The target is the bacterial large ribosomal subunit protein uL29.

Target sequence: MDMTEIRQFNIEELLSKLKETRKEHMDLRFKKASMQLSDTTQIKKIKKDIARLETRLTELRFLKGDNDDASK

Starting antibody Fv, with heavy (H:) and light (L:) chains each numbered sequentially: VH: EVQLVESGGGLVQPGGSLRLSCATSGYPFGRYSIHWVRQAPGKGLEWVASINSNSGTTNYNQRFKGRFTISLDKSKRTAYLQMNSLRAEDTAVYYCASSVFRLLEYWGQGTLVTVSS VL: DIQMTQSPSSLSASVGDRVTITCRASQSVKRKKVDYLHWYQQKPGKAPKVLISYADMLASGVPSRFSGSGSGTDFTLTISSLQPEDFATYYCQHSKSTPYTFGQGTKVEIK

Here is the predicted structure of the unmutated complex.
């Protein structure tokens, strides 16, 4: 997942994608612990994706502000 | 760094009025909502009201609507809570907090309001 | 209005213990796949501090012994190895809709 794709997400999409990606990370770690994962570079790649999503979420919360009428 | 500072608390008689202030700094203004949250002595937290610093949209806990009014002075980066017809049960520490996207992330240290004869 | 109920109201535990606090919402706090449920820590005389946002996101600077889980109506805060500085009251809070509401709090005491 590249930053061009990530920059198109709004905050709700980022939160949802983070939850999905963290689940995938745990699934990969389970496969590795069960000796079912032959390509361990997938764990490093998924960790990088999580870091990029978290960075973008922080950017949006600070720079974009509170434009959602979430209080209704 | 984001900072919120409450002021204006004090002792007031029942039926009286008081205006609290929440001065904000460290944000680009118009990028957050300001909330008031209160805590009676030895009790839990209770959400009071909010105002969006960009749109000016307000929301109230209906328990307080009609007695409490939230407002914003953009030029001073300050939100206010006007409290009228105060009662003993309004005695609490009043916190202001800021949110982006429904998370009360930054809090002031609170200001004490005591309503007593 | 959505009511938040925490359990237990208080607990006493030893340093190193695993502590679990639960929070139940009277209605789902999920909107568009996001749980609008947050956990706060409050020490005596201090303002609340965010620990966990959106059910499971650890706030910046919060030790990794804190974690959150759950979805919809049932949520859990876990402290994997209780430390002396974790003596505090913990609150869950939803922000799905107004009014925002807090649980009644859980006081954690260190034996």
């Amino acid at each position: 997942m590249d930053m061009t794709e990530i920059r198109q997400f709004n905050i709700e999409e980022l939160l949802s994608k983070l939850k999905e990606t963290r689940k995938e990370h745990m699934d990969l770690r389970f496969k590795k612990a069960s000796m079912q994962l032959s390509d361990t570079t997938q764990i490093k790649k998924i960790k990088k994706d999580i870091a990029r999503l978290e960075t973008r979420l922080t950017e949006l919360r600070f720079l974009k502000g509170d434009n959602d009428d979430a209080s209704k | 760094e984001v900072q919120l500072v409450e002021s204006g608390g004090g002792l007031v008689q029942p039926g009286g009025s008081l205006r609290l202030s929440c001065a904000t700094s460290g944000y680009p203004f118009g990028r957050y909502s300001i909330h008031w949250v209160r805590q009676a002595p030895g009790k839990g937290l209770e959400w009071v009201a909010s105002i969006n610093s960009n749109s000016g949209t307000t929301n109230y806990n209906q328990r307080f609507k009609g007695r409490f009014t939230i407002s914003l002075d953009k030029s001073k980066r300050t939100a206010y809570l006007q409290m009228n017809s105060l009662r003993a049960e309004d005695t609490a520490v009043y916190y202001c907090a800021s949110s982006v996207f429904r998370l009360l992330e930054y809090w002031g240290q609170g200001t004490l309001v005591t309503v007593s004869s | 209005d959505i009511q938040m109920t925490q359990s237990p109201s208080s607990l006493s535990a030893s340093v190193g213990d695993r502590v679990t606090i639960t929070c139940r919402a009277s209605q789902s706090v999920k909107r568009k796949k996001v749980d609008y449920l947050h956990w706060y820590q409050q020490k005596p005389g201090k303002a609340p501090k965010v620990l966990i946002s959106y059910a499971d996101m650890l706030a910046s600077g919060v030790p990794s012994r804190f974690s959150g889980s759950g979805s919809g109506t049932d949520f859990t805060l876990t402290i994997s190895s209780l430390q002396p500085e974790d003596f505090a009251t913990y609150y869950c809070q939803h922000s799905k809709s107004t009014p925002y509401t807090f649980g009644q709090g859980t006081k954690v005491e260190i034996k």

Every structure and binding change here is computed by a model, not measured.

Today we look first at H:F101I with H:R102L, both in CDR-H3. H:F101 packs against I11, E12, L15 and D68 of the target, whose residues carry no prefix, and its backbone hydrogen-bonds to D66. H:R102 rests on A70. The predicted call is reduced binding. The mutant has no reliable pose, though isoleucine plausibly covers less surface than the ring did. The starting design remains our reference, the best so far.

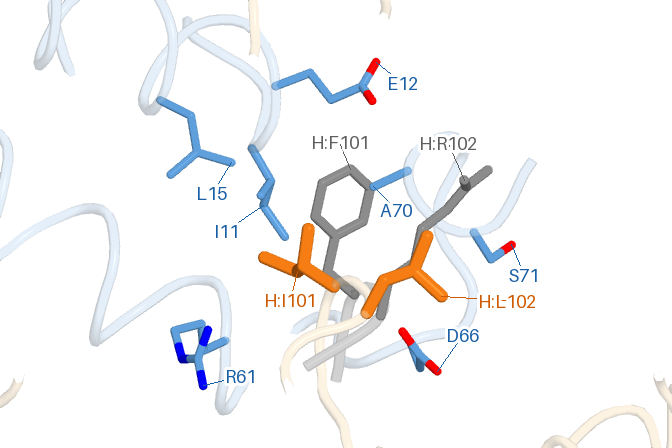
H:F101I and H:R102L near I11, L15, D66 and A70, with old side chains gray, new ones orange and target residues blue. These views use one predicted model apiece and draw its polar contacts as dashes; some don't hold up in repeat predictions, and the text doesn't count them.

Our next entry is L:R31Y with L:Y100F. L:R31 forms a salt bridge with E12, while L:Y100 grazes A70. The verdict is an equivalent binder, by prediction, so the reference stands. The new tyrosine only brushes E12, but the phenylalanine packs on A70, and H:N52 and H:S55 gain hydrogen bonds to D69. Either the salt bridge is dispensable or these gains offset it.

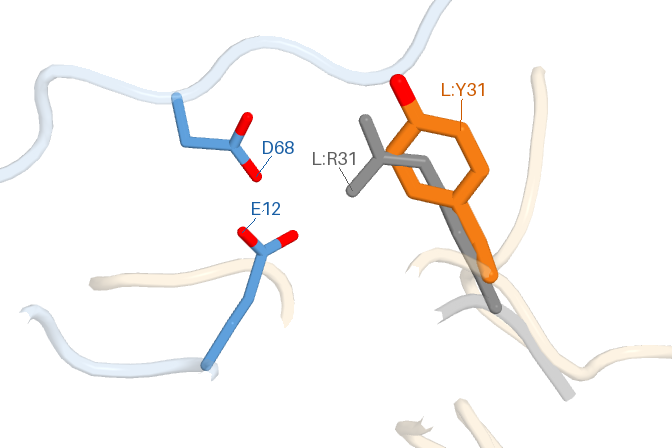
L:R31Y beside target E12 and D68.

Consider L:Y54G with L:Y100K, replacing one tyrosine that lies against L15 and another at the edge of A70. This pair is predicted to worsen binding greatly, and no dependable pose emerges. Glycine offers the leucine no side chain to pack against, and lysine puts a charge near a small nonpolar residue. Either could be responsible.

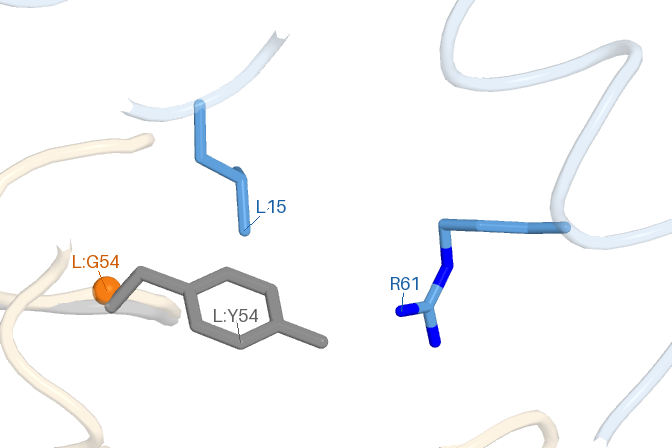
L:Y54G laid onto the reference pose, with target L15 and R61.

Now we look at H:R31E with L:D35M. H:R31 hydrogen-bonds to the backbone of L63 and K64 and packs against L63 and G65, while L:D35 just reaches K19. The prediction is sharply reduced binding. With the pose uncertain, we can only infer that glutamate sits poorly among backbone carbonyls and near the target's acidic tail. Losing the aspartate beside K19 may also matter.

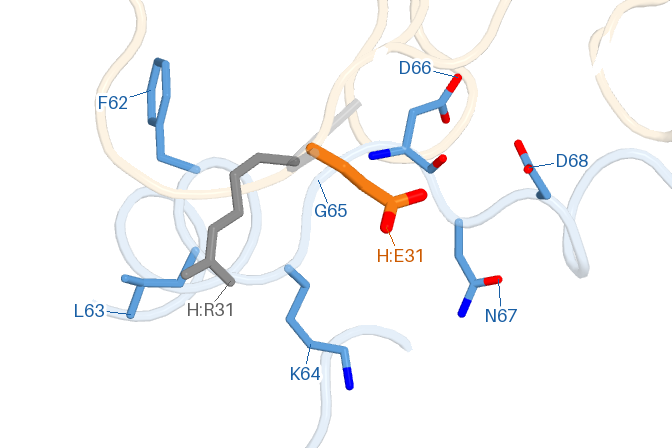
H:R31E against the target stretch from F62 to D68.

The next entry pairs H:F101L with H:E105N, changing the ring on I11 and L15 and a glutamate that forms a salt bridge with R61. The computed verdict is an impaired binder, without a trustworthy pose. Two aliphatic replacements for H:F101 have now accompanied losses, hinting that the flat ring matters, although neither was tried alone.

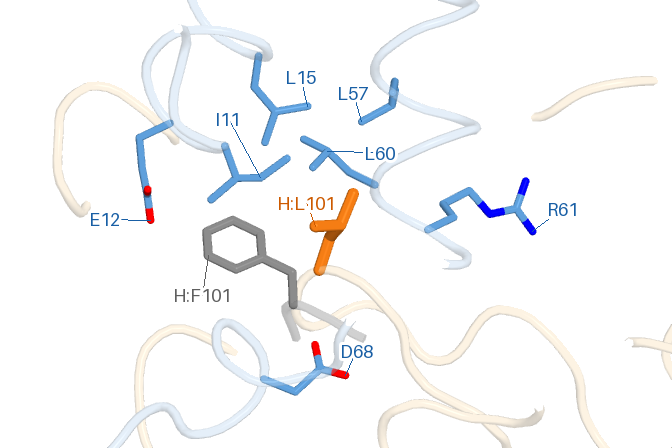
H:F101L among target I11, L15, L57, L60 and R61.

Consider H:G26D with L:R31K. The glycine makes no lasting contact, and the arginine is our partner for E12. These tend to leave predicted binding alone, and we keep the reference. The aspartate stays clear of the target, the lysine only skims E12 and K72, and H:V100 gains packing on D66. Again the salt bridge goes without evident cost.

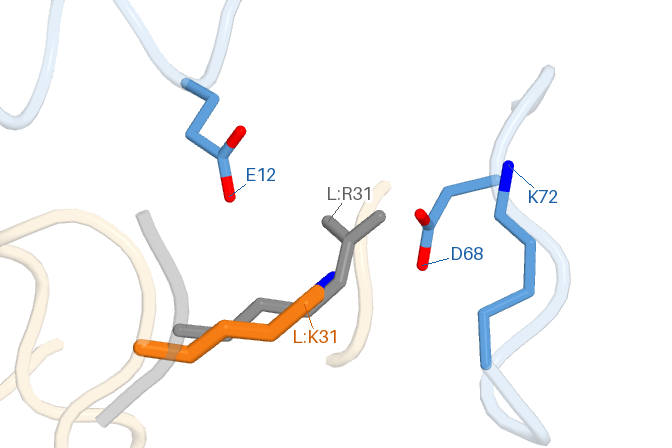
L:R31K with target E12, D68 and K72.

We turn to H:P28W with L:R31L. The proline packs against F62, and the arginine pairs with E12. The predicted call is weaker binding, and the model settles on no pose. Since L:R31 has already accepted tyrosine and lysine, I suspect the bulky tryptophan in place of a compact proline, but leucine may also be unwelcome among acidic neighbors.

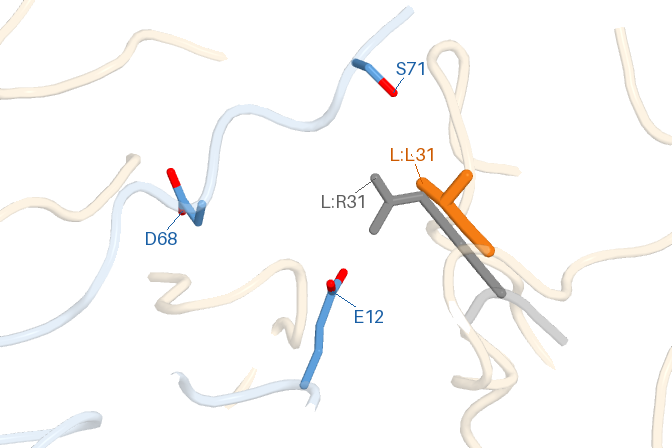
L:R31L near target E12, D68 and S71.

The next entry is H:G26M with H:R102I, at one position away from the target and one resting on A70. The predicted verdict is an equivalent binder, so neither substitution is kept. Methionine makes no steady contact, and isoleucine still packs on A70. Three hydrogen bonds to D66 disappear, while the light chain gains contacts with S16, K19 and E20. H:R102 apparently can do without its charge, which points toward H:F101I as the trouble in our first mutant.

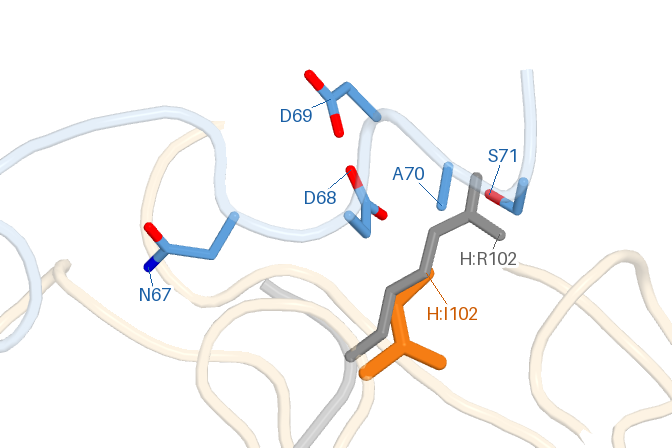
H:R102I beside the target tail from N67 to S71.

Consider L:R31P with L:Y54E, replacing the partner of E12 and the ring against L15. They are expected to worsen binding severely, and leave no credible pose. Proline could distort CDR-L1, and glutamate is a poor match for a leucine. Both mutants lacking L:Y54 fare badly, consistent with a need for nonpolar cover there.

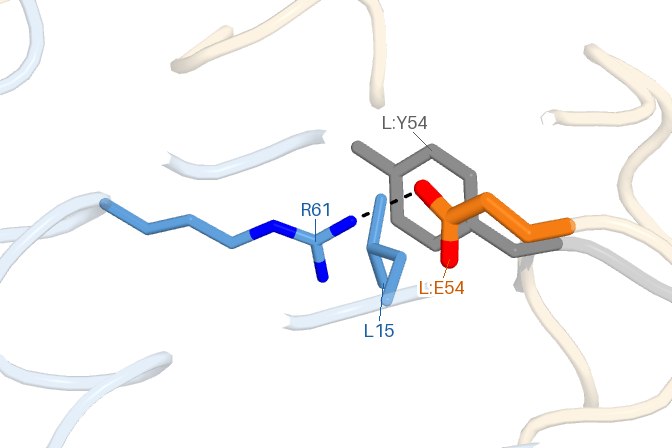
L:Y54E with target L15 and R61.

Now we look at H:N59Y with H:F101D. The asparagine lies against S71, and the phenylalanine against I11, E12, L15 and D68. The predicted call is a large drop in binding. We have no firm pose, but aspartate would bring a negative charge into a partly hydrophobic site bordered by acids. The share owed to H:N59Y is unknown.

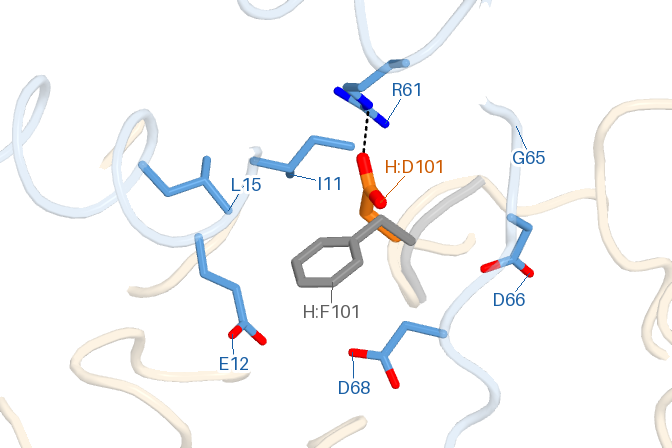
H:F101D amid target I11, E12, L15, D66 and D68.

Our next entry is H:Y32R with H:S33Q, in CDR-H1. The tyrosine grazes D66, and the serine hydrogen-bonds to it. The predicted verdict is an improved binder, and this mutant becomes the reference. The longer glutamine hydrogen-bonds to the backbone of D68, while the arginine only brushes R61 and F62. H:F101 trades E12, L15 and D68 for L60 and R61, and H:V100 packs on D66. The benefit may come from this reseating of CDR-H3, though we cannot divide the credit.

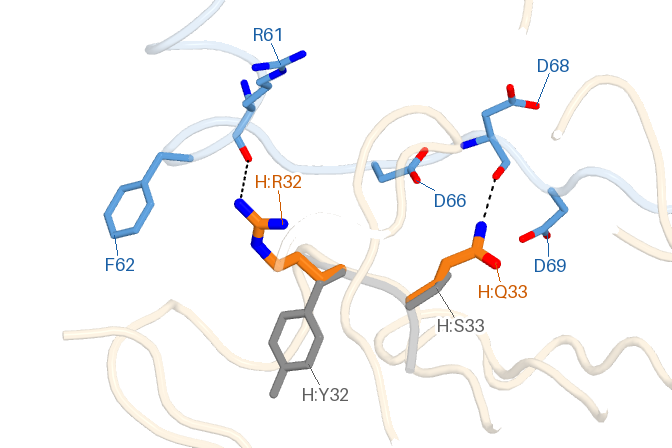
H:S33Q and H:Y32R with target R61, F62, D66, D68 and D69.

Consider H:R31I with H:T57S. The arginine packs on L63 and G65 and hydrogen-bonds to the backbone of L63, K64 and D66, while the threonine has no steady contact. This pair is predicted to improve binding, and both substitutions join the reference. Isoleucine gives up those hydrogen bonds but packs along L63, K64 and G65, and serine gains a hydrogen bond to D69. Recalling H:R31E, I infer that this site accepts nonpolar packing and dislikes an acid, although the serine could account for the gain.

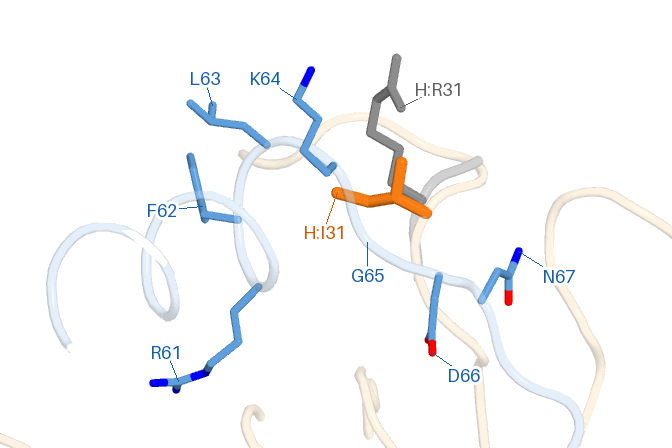
H:R31I along the target stretch from R61 to N67.

We look next at H:E105P with L:S95I. The glutamate forms the salt bridge with R61, and the serine has no regular target contact. The prediction is much weaker binding, with no convincing pose. Beyond removing the charge, proline may bend the base of CDR-H3, and isoleucine may crowd the neighboring loops. We cannot pin this on the salt bridge.

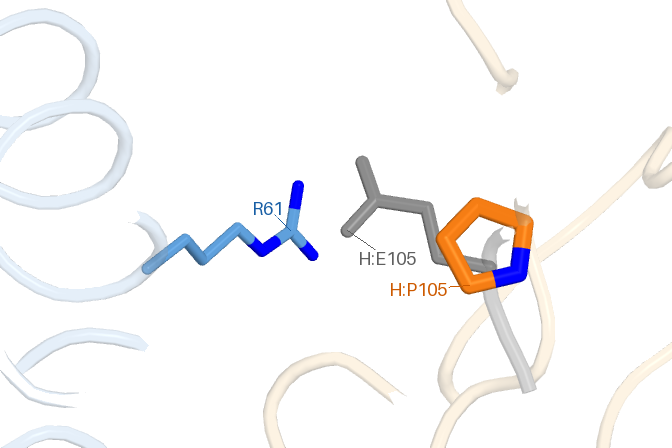
H:E105P with target R61.

The next entry is H:S53Y with L:Y100D. Neither original residue touches the target steadily in the current reference. The computed verdict is a severely impaired binder. The new residues make no steady contact either, but the pose shifts. H:I31 loses K64, and H:F101 loses packing on G65 and D66, although L:K32 gains a salt bridge with E12. The effect is probably indirect, through loop shape. L:Y100 has tolerated phenylalanine, while both charged replacements accompany large losses.

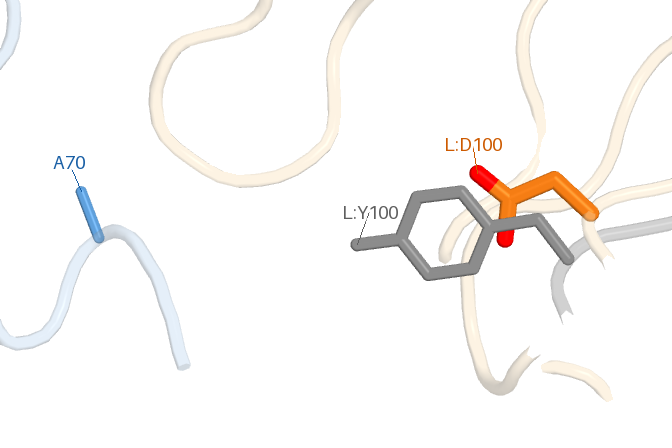
L:Y100D near target A70.

Consider H:Q33K with H:N52D. In the present reference the glutamine lightly touches D68, D69 and A70, and the asparagine grazes N67. These are predicted to worsen binding greatly, and the pose is unresolved. Lysine might seem suited to an acidic tail, but the aspartate adds a like charge nearby, and both could upset local hydrogen bonding. Such faint original contacts do not explain so large a loss.

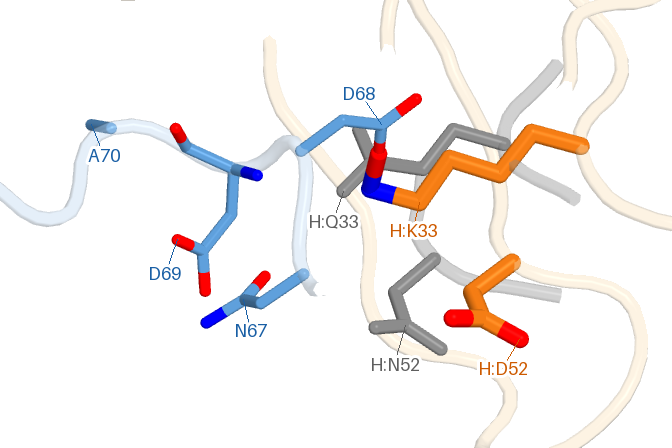
H:Q33K and H:N52D beside target N67, D68, D69 and A70.

Now we look at H:I34T with L:S97D, where neither original residue makes steady contact. The predicted call is enhanced binding, and both substitutions are kept. Threonine remains off the target, and aspartate just reaches A70. H:P28 regains packing on F62, while H:E105 loses its salt bridge with R61. The contacts offer no clear explanation, though a subtle adjustment of the loops is possible.

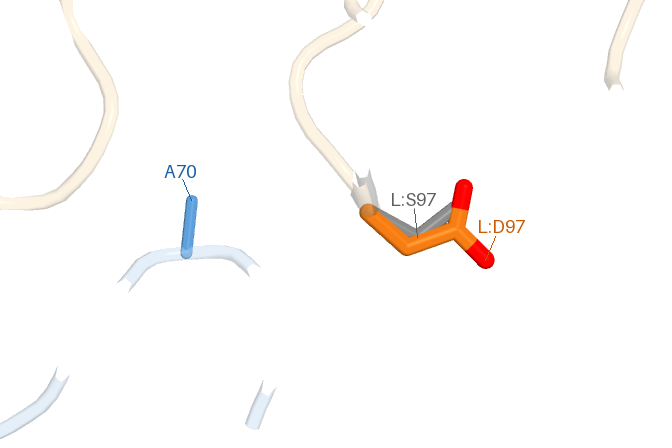
L:S97D near target A70.

That mutant is the best overall, carrying H:R31I, H:Y32R, H:S33Q, H:I34T, H:T57S and L:S97D. It is predicted to bind far better than the start, with moderate confidence in the modelled interface.

Final sequence: VH: EVQLVESGGGLVQPGGSLRLSCATSGYPFGIRQTHWVRQAPGKGLEWVASINSNSGSTNYNQRFKGRFTISLDKSKRTAYLQMNSLRAEDTAVYYCASSVFRLLEYWGQGTLVTVSS VL: DIQMTQSPSSLSASVGDRVTITCRASQSVKRKKVDYLHWYQQKPGKAPKVLISYADMLASGVPSRFSGSGSGTDFTLTISSLQPEDFATYYCQHSKDTPYTFGQGTKVEIK

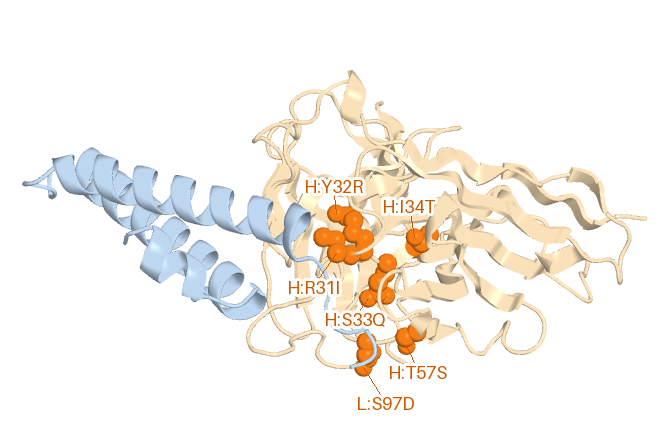
The whole final complex, with the target pale blue, the binder pale orange and the side chains changed from the start as orange spheres.

So what does this target want? With the caution that substitutions always came in pairs, the predictions favor nonpolar cover on its helices. That means an aromatic H:F101 against I11, L60 and R61, and L:Y54 against L15, joined by L:V34 and L:M57. At the helix end, they favor compact H:P28 on F62 and hydrophobic H:I31 along L63 to G65.

On the acidic tail, they favor neutral hydrogen-bonding side chains, with H:Q33 reaching the D68 backbone, H:S57 reaching D69 and H:N59 reaching S71. Near A70, an aromatic ring suits L:Y100, and H:R102 can be exchanged for isoleucine. L:D56 keeps a salt bridge with K19, though it was never varied, while the bridges from L:R31 to E12 and H:E105 to R61 can each be lost without a net predicted penalty.

The predictions argue against removing the rings at H:F101, L:Y54 or L:Y100, and against acids at those sites or at heavy-chain position 31. They also discourage the charged pair H:Q33K and H:N52D, prolines in place of L:R31 or H:E105, and bulky rings in place of H:P28 or H:S53.